The target is the TipAS antibiotic-recognition domain-containing protein from Hyphomicrobiales.

Target sequence: MTDDEIREALRLDFEQTADWRRSKAAEYPEDSRNLEAAALLDKLAASVETVAPALLDAYGSLRDDYMDSEQHSEMFRQIGFHSWPETAEDFVKACIADRAMGA

Starting nanobody, numbered sequentially along the chain: QVQLQESGGGLVQPGGSLRLSCAASGRTSNTILMSWFRQAPGKEREFVAVALVKSDYAFYADSVQGRFTVSRDDAKNTVYLQMNSLKPEDTAVYYCAISVKESPRYRYSYWGQGTQVTVSS

The two are predicted to dock like this:
Amino acid sequence: MTDDEIREALRLDFEQTADWRRSKAAEYPEDSRNLEAAALLDKLAASVETVAPALLDAYGSLRDDYMDSEQHSEMFRQIGFHSWPETAEDFVKACIADRAMGA
Amino acid sequence: QVQLQESGGGLVQPGGSLRLSCAASGRTSNTILMSWFRQAPGKEREFVAVALVKSDYAFYADSVQGRFTVSRDDAKNTVYLQMNSLKPEDTAVYYCAISVKESPRYRYSYWGQGTQVTVSS
């Protein structure tokens, strides 16, 4: 995949997760955490352009089996806890470290 | 198959320095990550540092940023961790790991057996 294709896939993943969080907010309107996570996910989608090319290349190299993994899905579910992550680049770094630890 | 051998651990006073080495042998041509992790007694293993093989890019856990540096000697298939300004909380068994692409669907991390680093007065 090219860097542009990796950025677009990551942007779409953030946007789809944000949409899922908004649907959960509609189901559980008293819980503000879903809308807070959705807002963060929108900011992450906007920041994918800032991810360093070397990090995108490493992330893209891991995607073939990592994208379908429960580890990767759990990373997305953690978005919003303690305002983590601050940027898409921080998220990508966390995914790389997570994959490196997993066998 | 890849075999990893860590060395360079030991006892050091706070503020001191150590350099860990991790020599890799076997089929290393498809390596994508060279990483360091650590595990203190009673705690979960945690990420320390990673070098991206295709570039000069490396990144670190917040707790070691600015004090630790990862580097590579590709001719020796060796990754290093330079640890400066060591603190008692850096005490742990340090593991090196490399991540390789074995097939389109499967990636593996290979681990060394670890080297003990103790930072104590």

All structures and effects on binding described here are computed predictions, not laboratory measurements.

Problem: Is F59L predicted to be favourable or unfavourable for binding?

Solution: Strongly unfavourable, so the starting nanobody remains the parent sequence, the best design so far. Its Phe59, in CDR2, rests against target Leu55, Lys93 and Ile96, whereas the variant cannot be placed reliably. Leucine is also hydrophobic, which suggests that side-chain shape matters here.

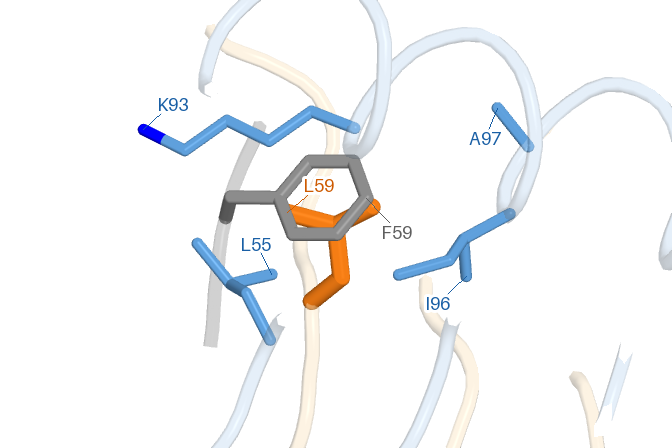
F59L near target Leu55, Lys93 and Ile96, with the old side chain gray, the new one orange and target residues blue. Each close-up shows one of several predicted models, with close polar atoms joined by dashes; the text counts only contacts that most of the models share.

Problem: Should the L33W variant be considered a predicted downgrade from the parent sequence?

Solution: No, essentially a lateral move, and it is not kept. In CDR1, Leu33 touches target Ile96 and Ala100. Tryptophan also reaches Ala58, Leu62 and Arg99, but binder Ser109 loses its hydrogen bond to the target Ala100 backbone, perhaps cancelling the gain.

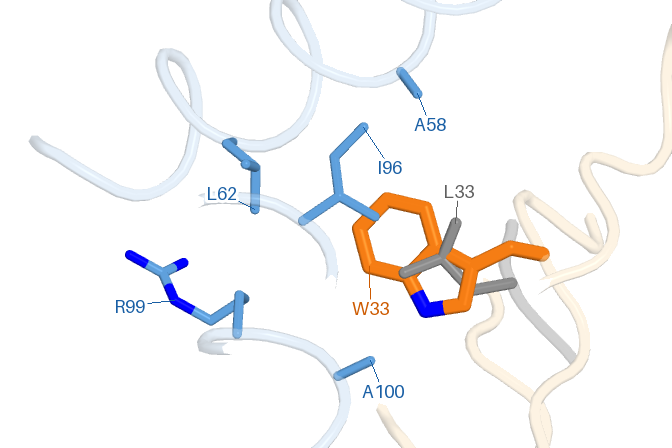
L33W beside target Ala58, Leu62, Ile96, Arg99 and Ala100.

Problem: If you tried Y57L/P104R, what outcome for binding would you anticipate?

Solution: A predicted decline, so both are dropped. Tyr57 in CDR2 covers target Ala52, Ala54, Leu55 and Lys93, while leucine reaches only Leu55. CDR3 position 104 grazes target Asp64 before and after. The smaller hydrophobic footprint is the likelier cause, though neither substitution is isolated.

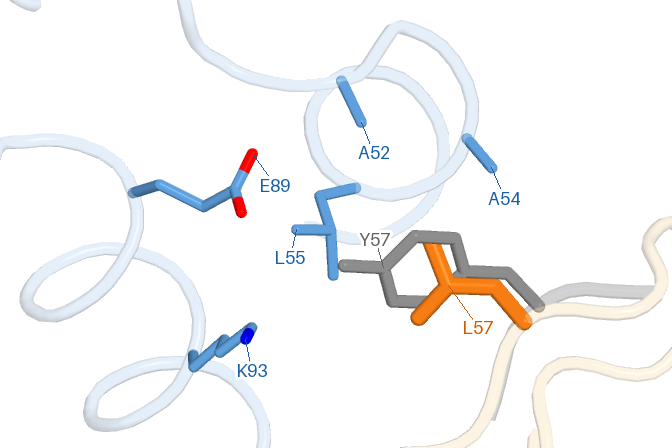
Y57L beside target Ala52, Ala54, Leu55 and Lys93.

Problem: Is L33H expected to help or harm binding?

Solution: It is predicted to do severe harm and is discarded. Leu33's contacts with target Ile96 and Ala100 give way to an uncertain binding mode. This nonpolar patch probably offers histidine's ring nitrogens little to replace the water they would shed.

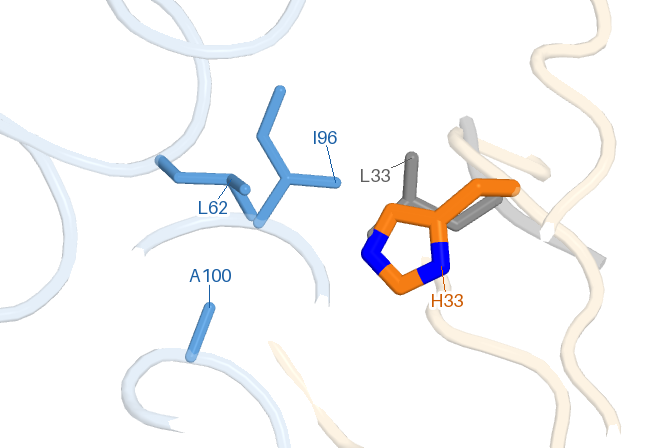
L33H beside target Leu62, Ile96 and Ala100.

Problem: Does the I32V/Y57S variant count as a downgrade in predicted binding?

Solution: Yes, a large one, with no dependable pose, and the parent sequence stands. Ile32 in CDR1 only brushes target Ser61, so suspicion falls on Ser57, which is too short and polar to cover target Ala52, Ala54 and Leu55 as tyrosine does.

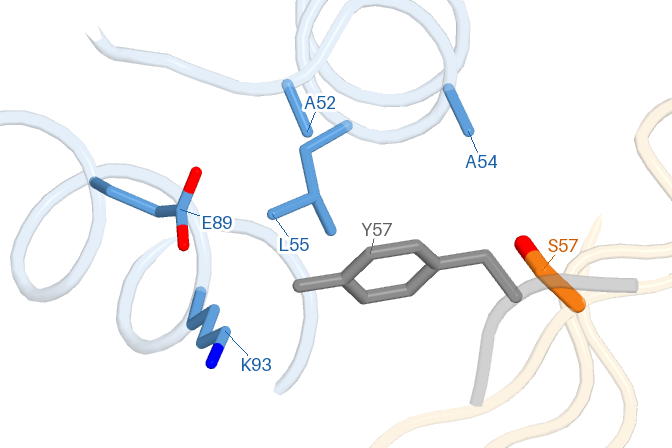
Y57S beside target Ala52, Ala54, Leu55 and Lys93.

Problem: What would you anticipate for binding with L33I/F59N?

Solution: A steep predicted decline, and neither is retained. Both original residues lean on target Ile96, and the variant has no convincing placement. Asparagine brings a polar amide to a hydrophobic site, while isoleucine branches closer to the backbone than leucine. Either could be responsible.

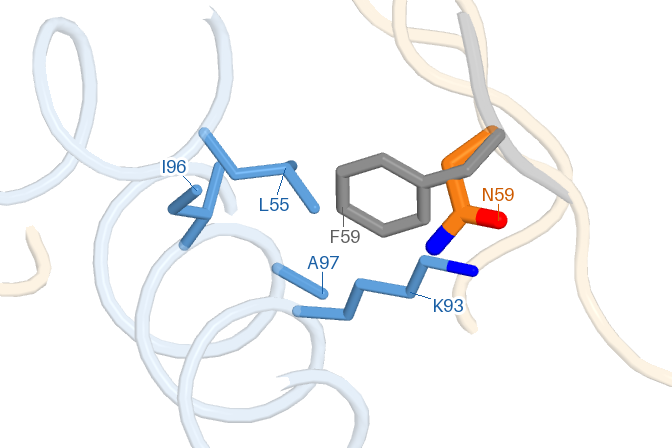
F59N, laid onto the earlier pose, near target Leu55, Lys93 and Ile96.

Problem: Is L33V/Y57R favourable or unfavourable for modelled binding?

Solution: Highly unfavourable, so it is set aside. No reliable complex emerges. Valine may fall short of target Ile96 and Ala100, and arginine replaces the ring on target Leu55 with a positive charge near Lys93. Their effects cannot be separated.

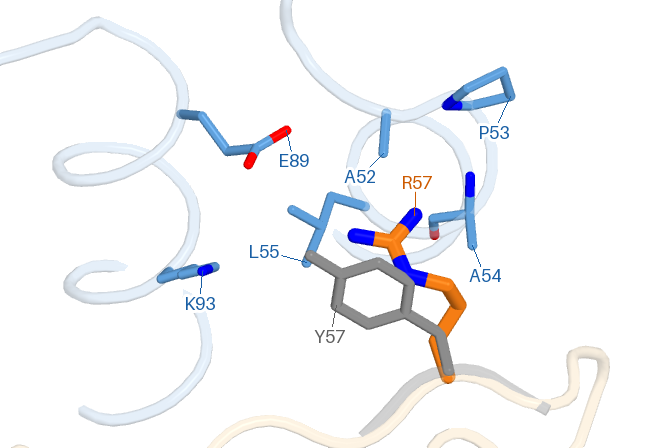
Y57R, laid onto the earlier pose, near target Ala54, Leu55, Glu89 and Lys93.

Problem: Would L52Y/R107D be a predicted step down from the parent sequence?

Solution: Yes, a long way down, and it is dropped for an unchanged parent sequence. Leu52 in CDR2 nestles against target Ala54, Leu55 and Ala58. Arg107 in CDR3 forms a salt bridge with target Asp65, touches Leu62 and hydrogen-bonds to Ser61 and Arg99. The variant's pose is uncertain, possibly because tyrosine crowds its site or aspartate repels Asp65.

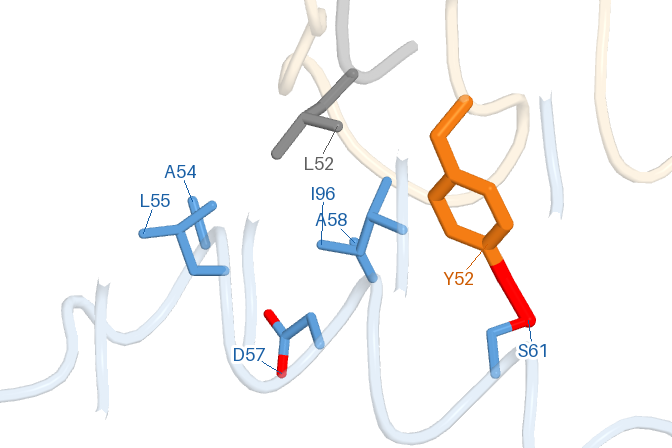
L52Y beside target Ala54, Leu55 and Ala58.

Problem: If you introduced F59I/R107F, how would you expect binding to respond?

Solution: Essentially no predicted change, so the parent sequence stays. Ile59 preserves the contacts with target Leu55, Lys93 and Ile96. Phe107 gives up arginine's polar bonds but touches target Leu62, Arg99 and Ala103, while binder Lys101 gains a hydrogen bond to the target Ser61 backbone. The contacts do not explain why isoleucine is tolerated here when leucine alone is not.

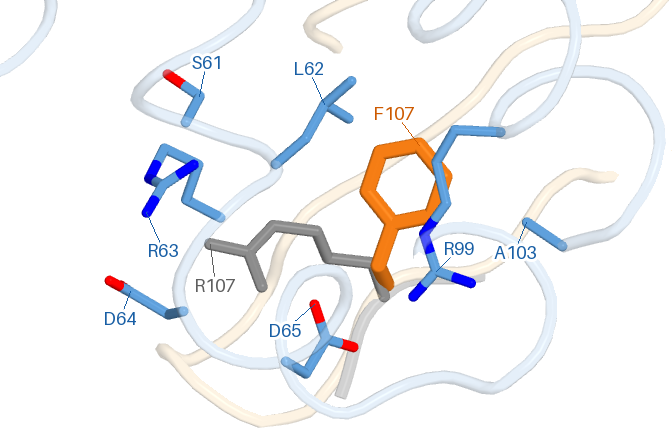
R107F among target Ser61, Leu62, Asp65, Arg99 and Ala103.

Problem: Is S55R predicted to work for or against binding?

Solution: It is favourable, and the variant becomes the parent sequence. Ser55 in CDR2 scarcely reaches target Ala54, whereas arginine lies along both Ala54 and Asp57. A longer, positive side chain plausibly suits this acidic edge of the site.

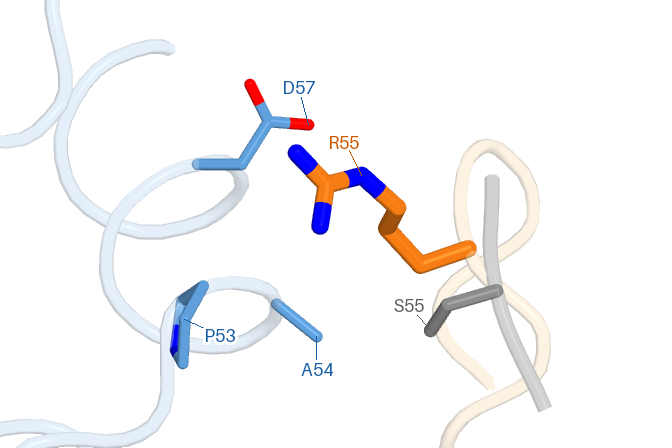
S55R beside target Pro53, Ala54 and Asp57.

Problem: Should the Y57K variant be regarded as a predicted downgrade?

Solution: Yes, a major one, and Tyr57 stays. Tyrosine sits against target Ala52, Ala54 and Leu55, but lysine finds no lasting partner and the nanobody adopts a different pose. The ring appears to help anchor CDR2.

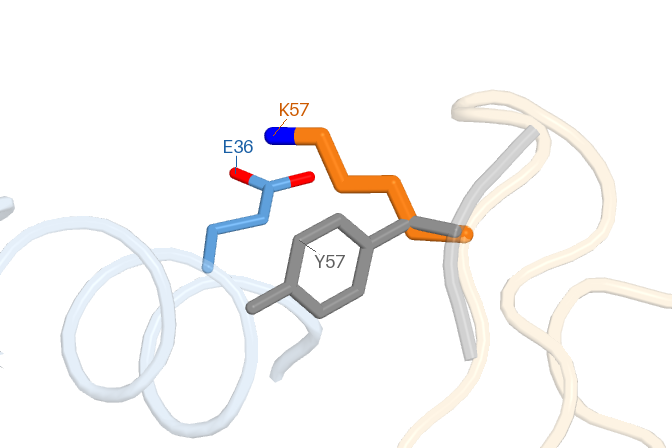
Y57K near target Glu36, with the old binder laid onto the new pose.

Problem: What outcome for binding would you expect from K54G/Y106R?

Solution: A predicted decline, so neither is adopted. Glycine removes the salt bridge between CDR2's Lys54 and target Asp57. CDR3 position 106 has no persistent contact as tyrosine or arginine, making the lost charge pair the more plausible cause.

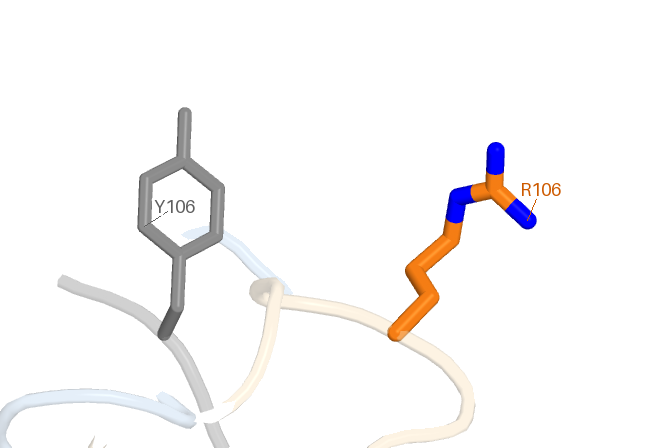
Y106R, with the old binder laid onto the new pose and no target residue close enough to draw.

Problem: Is L33F/S109N favourable or unfavourable for predicted binding?

Solution: Favourable, and both join the parent sequence. Phe33 keeps target Ile96 and Ala100 and adds Leu62, apparently filling the nonpolar patch more fully. In CDR3, Ser109's hydrogen bond to the target Gly102 backbone is replaced by one from Asn109 to the Arg99 backbone. Neither substitution can claim the gain alone.

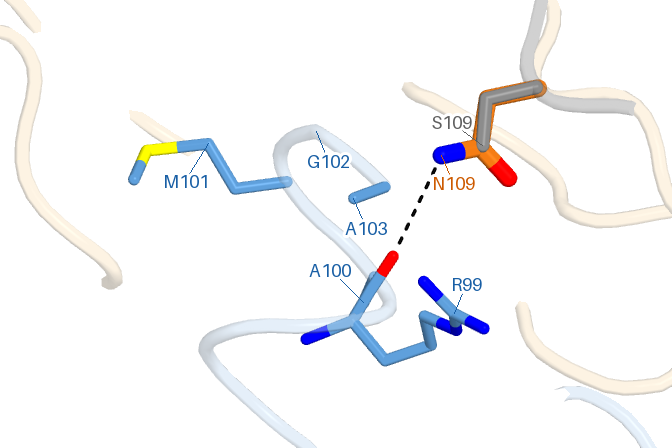
S109N beside target Arg99, Ala100 and Gly102.

Problem: Is the F33W/R55N variant a downgrade in expected binding?

Solution: Yes, a downgrade, and it is not carried forward. Trp33 trades target Leu62 for Ala58 and Arg99. In the parent sequence, Arg55 now forms salt bridges with target Asp3 and Asp57, whereas Asn55 only touches Ala54, a contact binder Leu52 also picks up. Tryptophan looked neutral against leucine earlier, so the lost charge is suspect, but both substitutions may contribute.

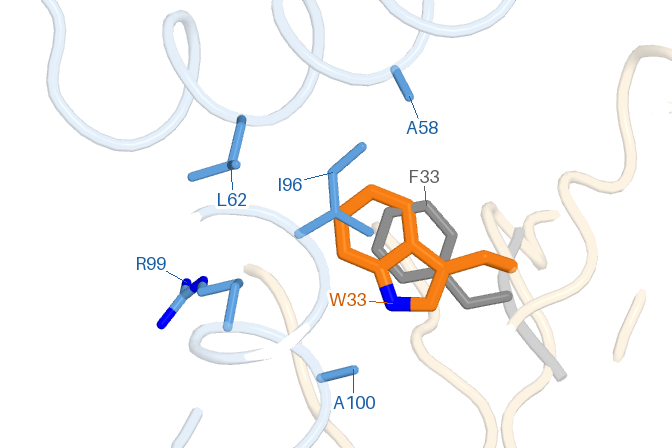
F33W beside target Ala58, Leu62, Ile96, Arg99 and Ala100.

Problem: If you tried Y106I/N109P, what would you anticipate for binding?

Solution: A predicted improvement, and both enter the parent sequence. Unlike the disengaged Tyr106, Ile106 contacts target Ser61, Leu62, Asp65 and Arg99, hydrogen-bonding through its backbone to the last two. Pro109 exchanges the bond to target Arg99 for contact with Met101 and Gly102. Binder Arg107 loses its salt bridge to target Asp65, but Arg105 bonds to that residue's backbone, and Tyr108 meets target Gly102. The pair seems to reseat CDR3.

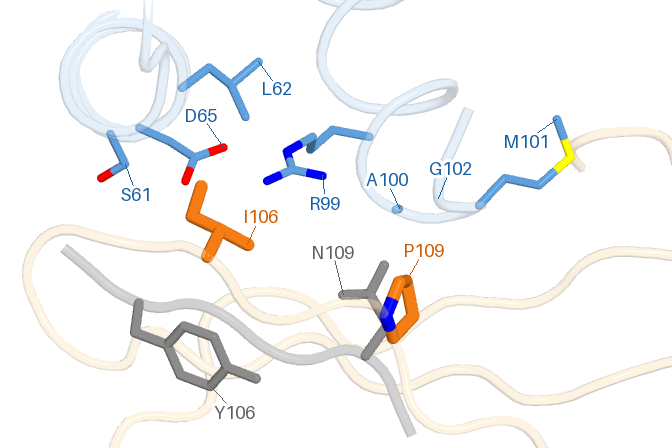
Y106I/N109P among target Ser61, Leu62, Asp65, Arg99, Met101 and Gly102.

Problem: Does S99P favour or disfavour binding in the predictions?

Solution: It disfavours it strongly and is rejected. CDR3's Ser99 grazes target Arg99 and Ala100, and proline grazes Tyr66 and Arg99. Despite new contacts elsewhere, binder Lys54 loses target Asp57, and framework Phe37 loses target Ala100. Proline may distort the loop's base and so unsettle distant contacts.

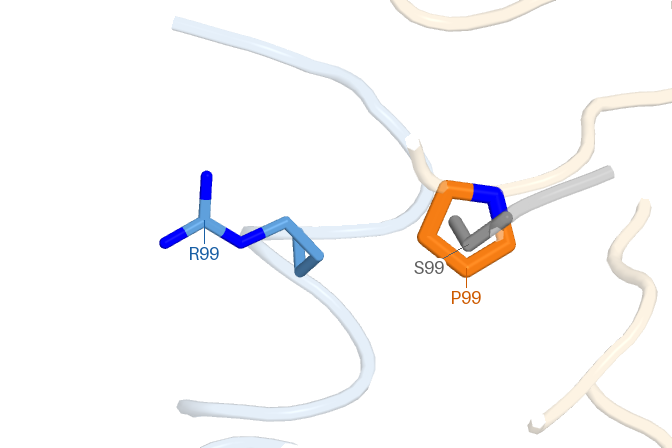
S99P near target Arg99, with the old binder laid onto the new pose.

Problem: Should R55G/R105S be considered a predicted downgrade from the parent sequence?

Solution: Yes, a severe one, so both arginines stay. Gly55 forfeits the salt bridges to target Asp3 and Asp57. Ser105 loses Arg105's bonds to target Asp65 and its contact with Met67. The pose shifts, separating binder Leu52 from target Leu55 and Phe47 from target Ala97, which suggests that the arginines together help hold the nanobody in place.

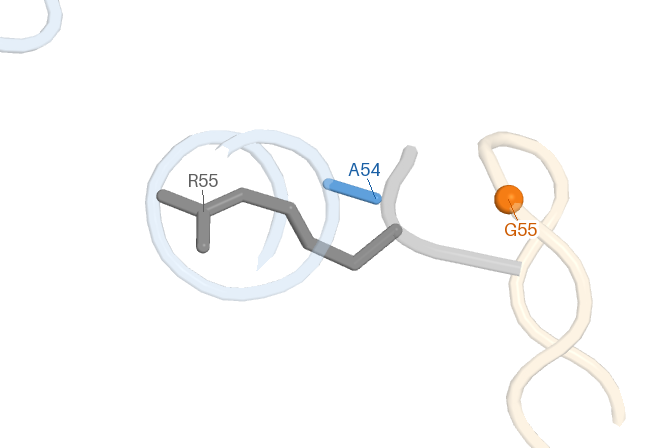
R55G near target Ala54, with the old binder laid onto the new pose.

The best design carries L33F/S55R/Y106I/S109P. It has a confidently modelled interface and is predicted to bind far better than the start.

Final sequence: QVQLQESGGGLVQPGGSLRLSCAASGRTSNTIFMSWFRQAPGKEREFVAVALVKRDYAFYADSVQGRFTVSRDDAKNTVYLQMNSLKPEDTAVYYCAISVKESPRIRYPYWGQGTQVTVSS

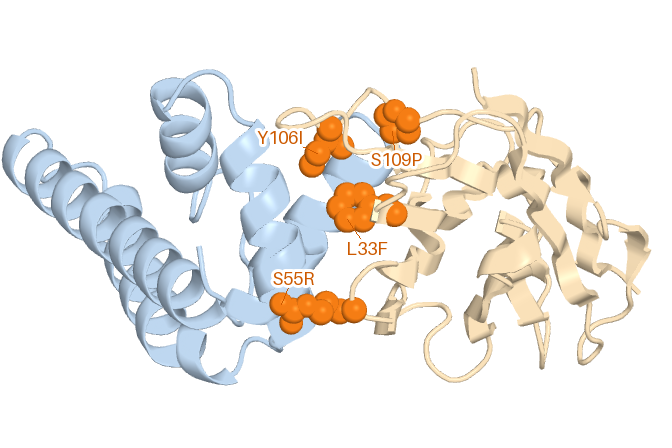
The final complex, with the target pale blue, the binder pale orange and side chains that differ from the start as orange spheres.

The predictions favour a hydrophobic centre flanked by positive charges. Binder Phe33, Leu52, Tyr57 and Phe59 cover the helical surface around target Leu55, Ala58, Leu62 and Ile96, while framework Phe37, Arg45, Phe47 and Trp111 meet target Ala97, Ala100 and Met101. At the edges, binder Lys54 and Arg55 pair with target Asp57, Arg55 also with Asp3, and Arg105 with Asp65. In CDR3, Ile106 and Pro109 are favoured as a pair, fitting against target Leu62, Arg99 and Met101.

The predictions argue against histidine at binder position 33, smaller or charged replacements for Tyr57, leucine at 59, proline at 99, and variants that strip the positive charges from 54, 55 or 105.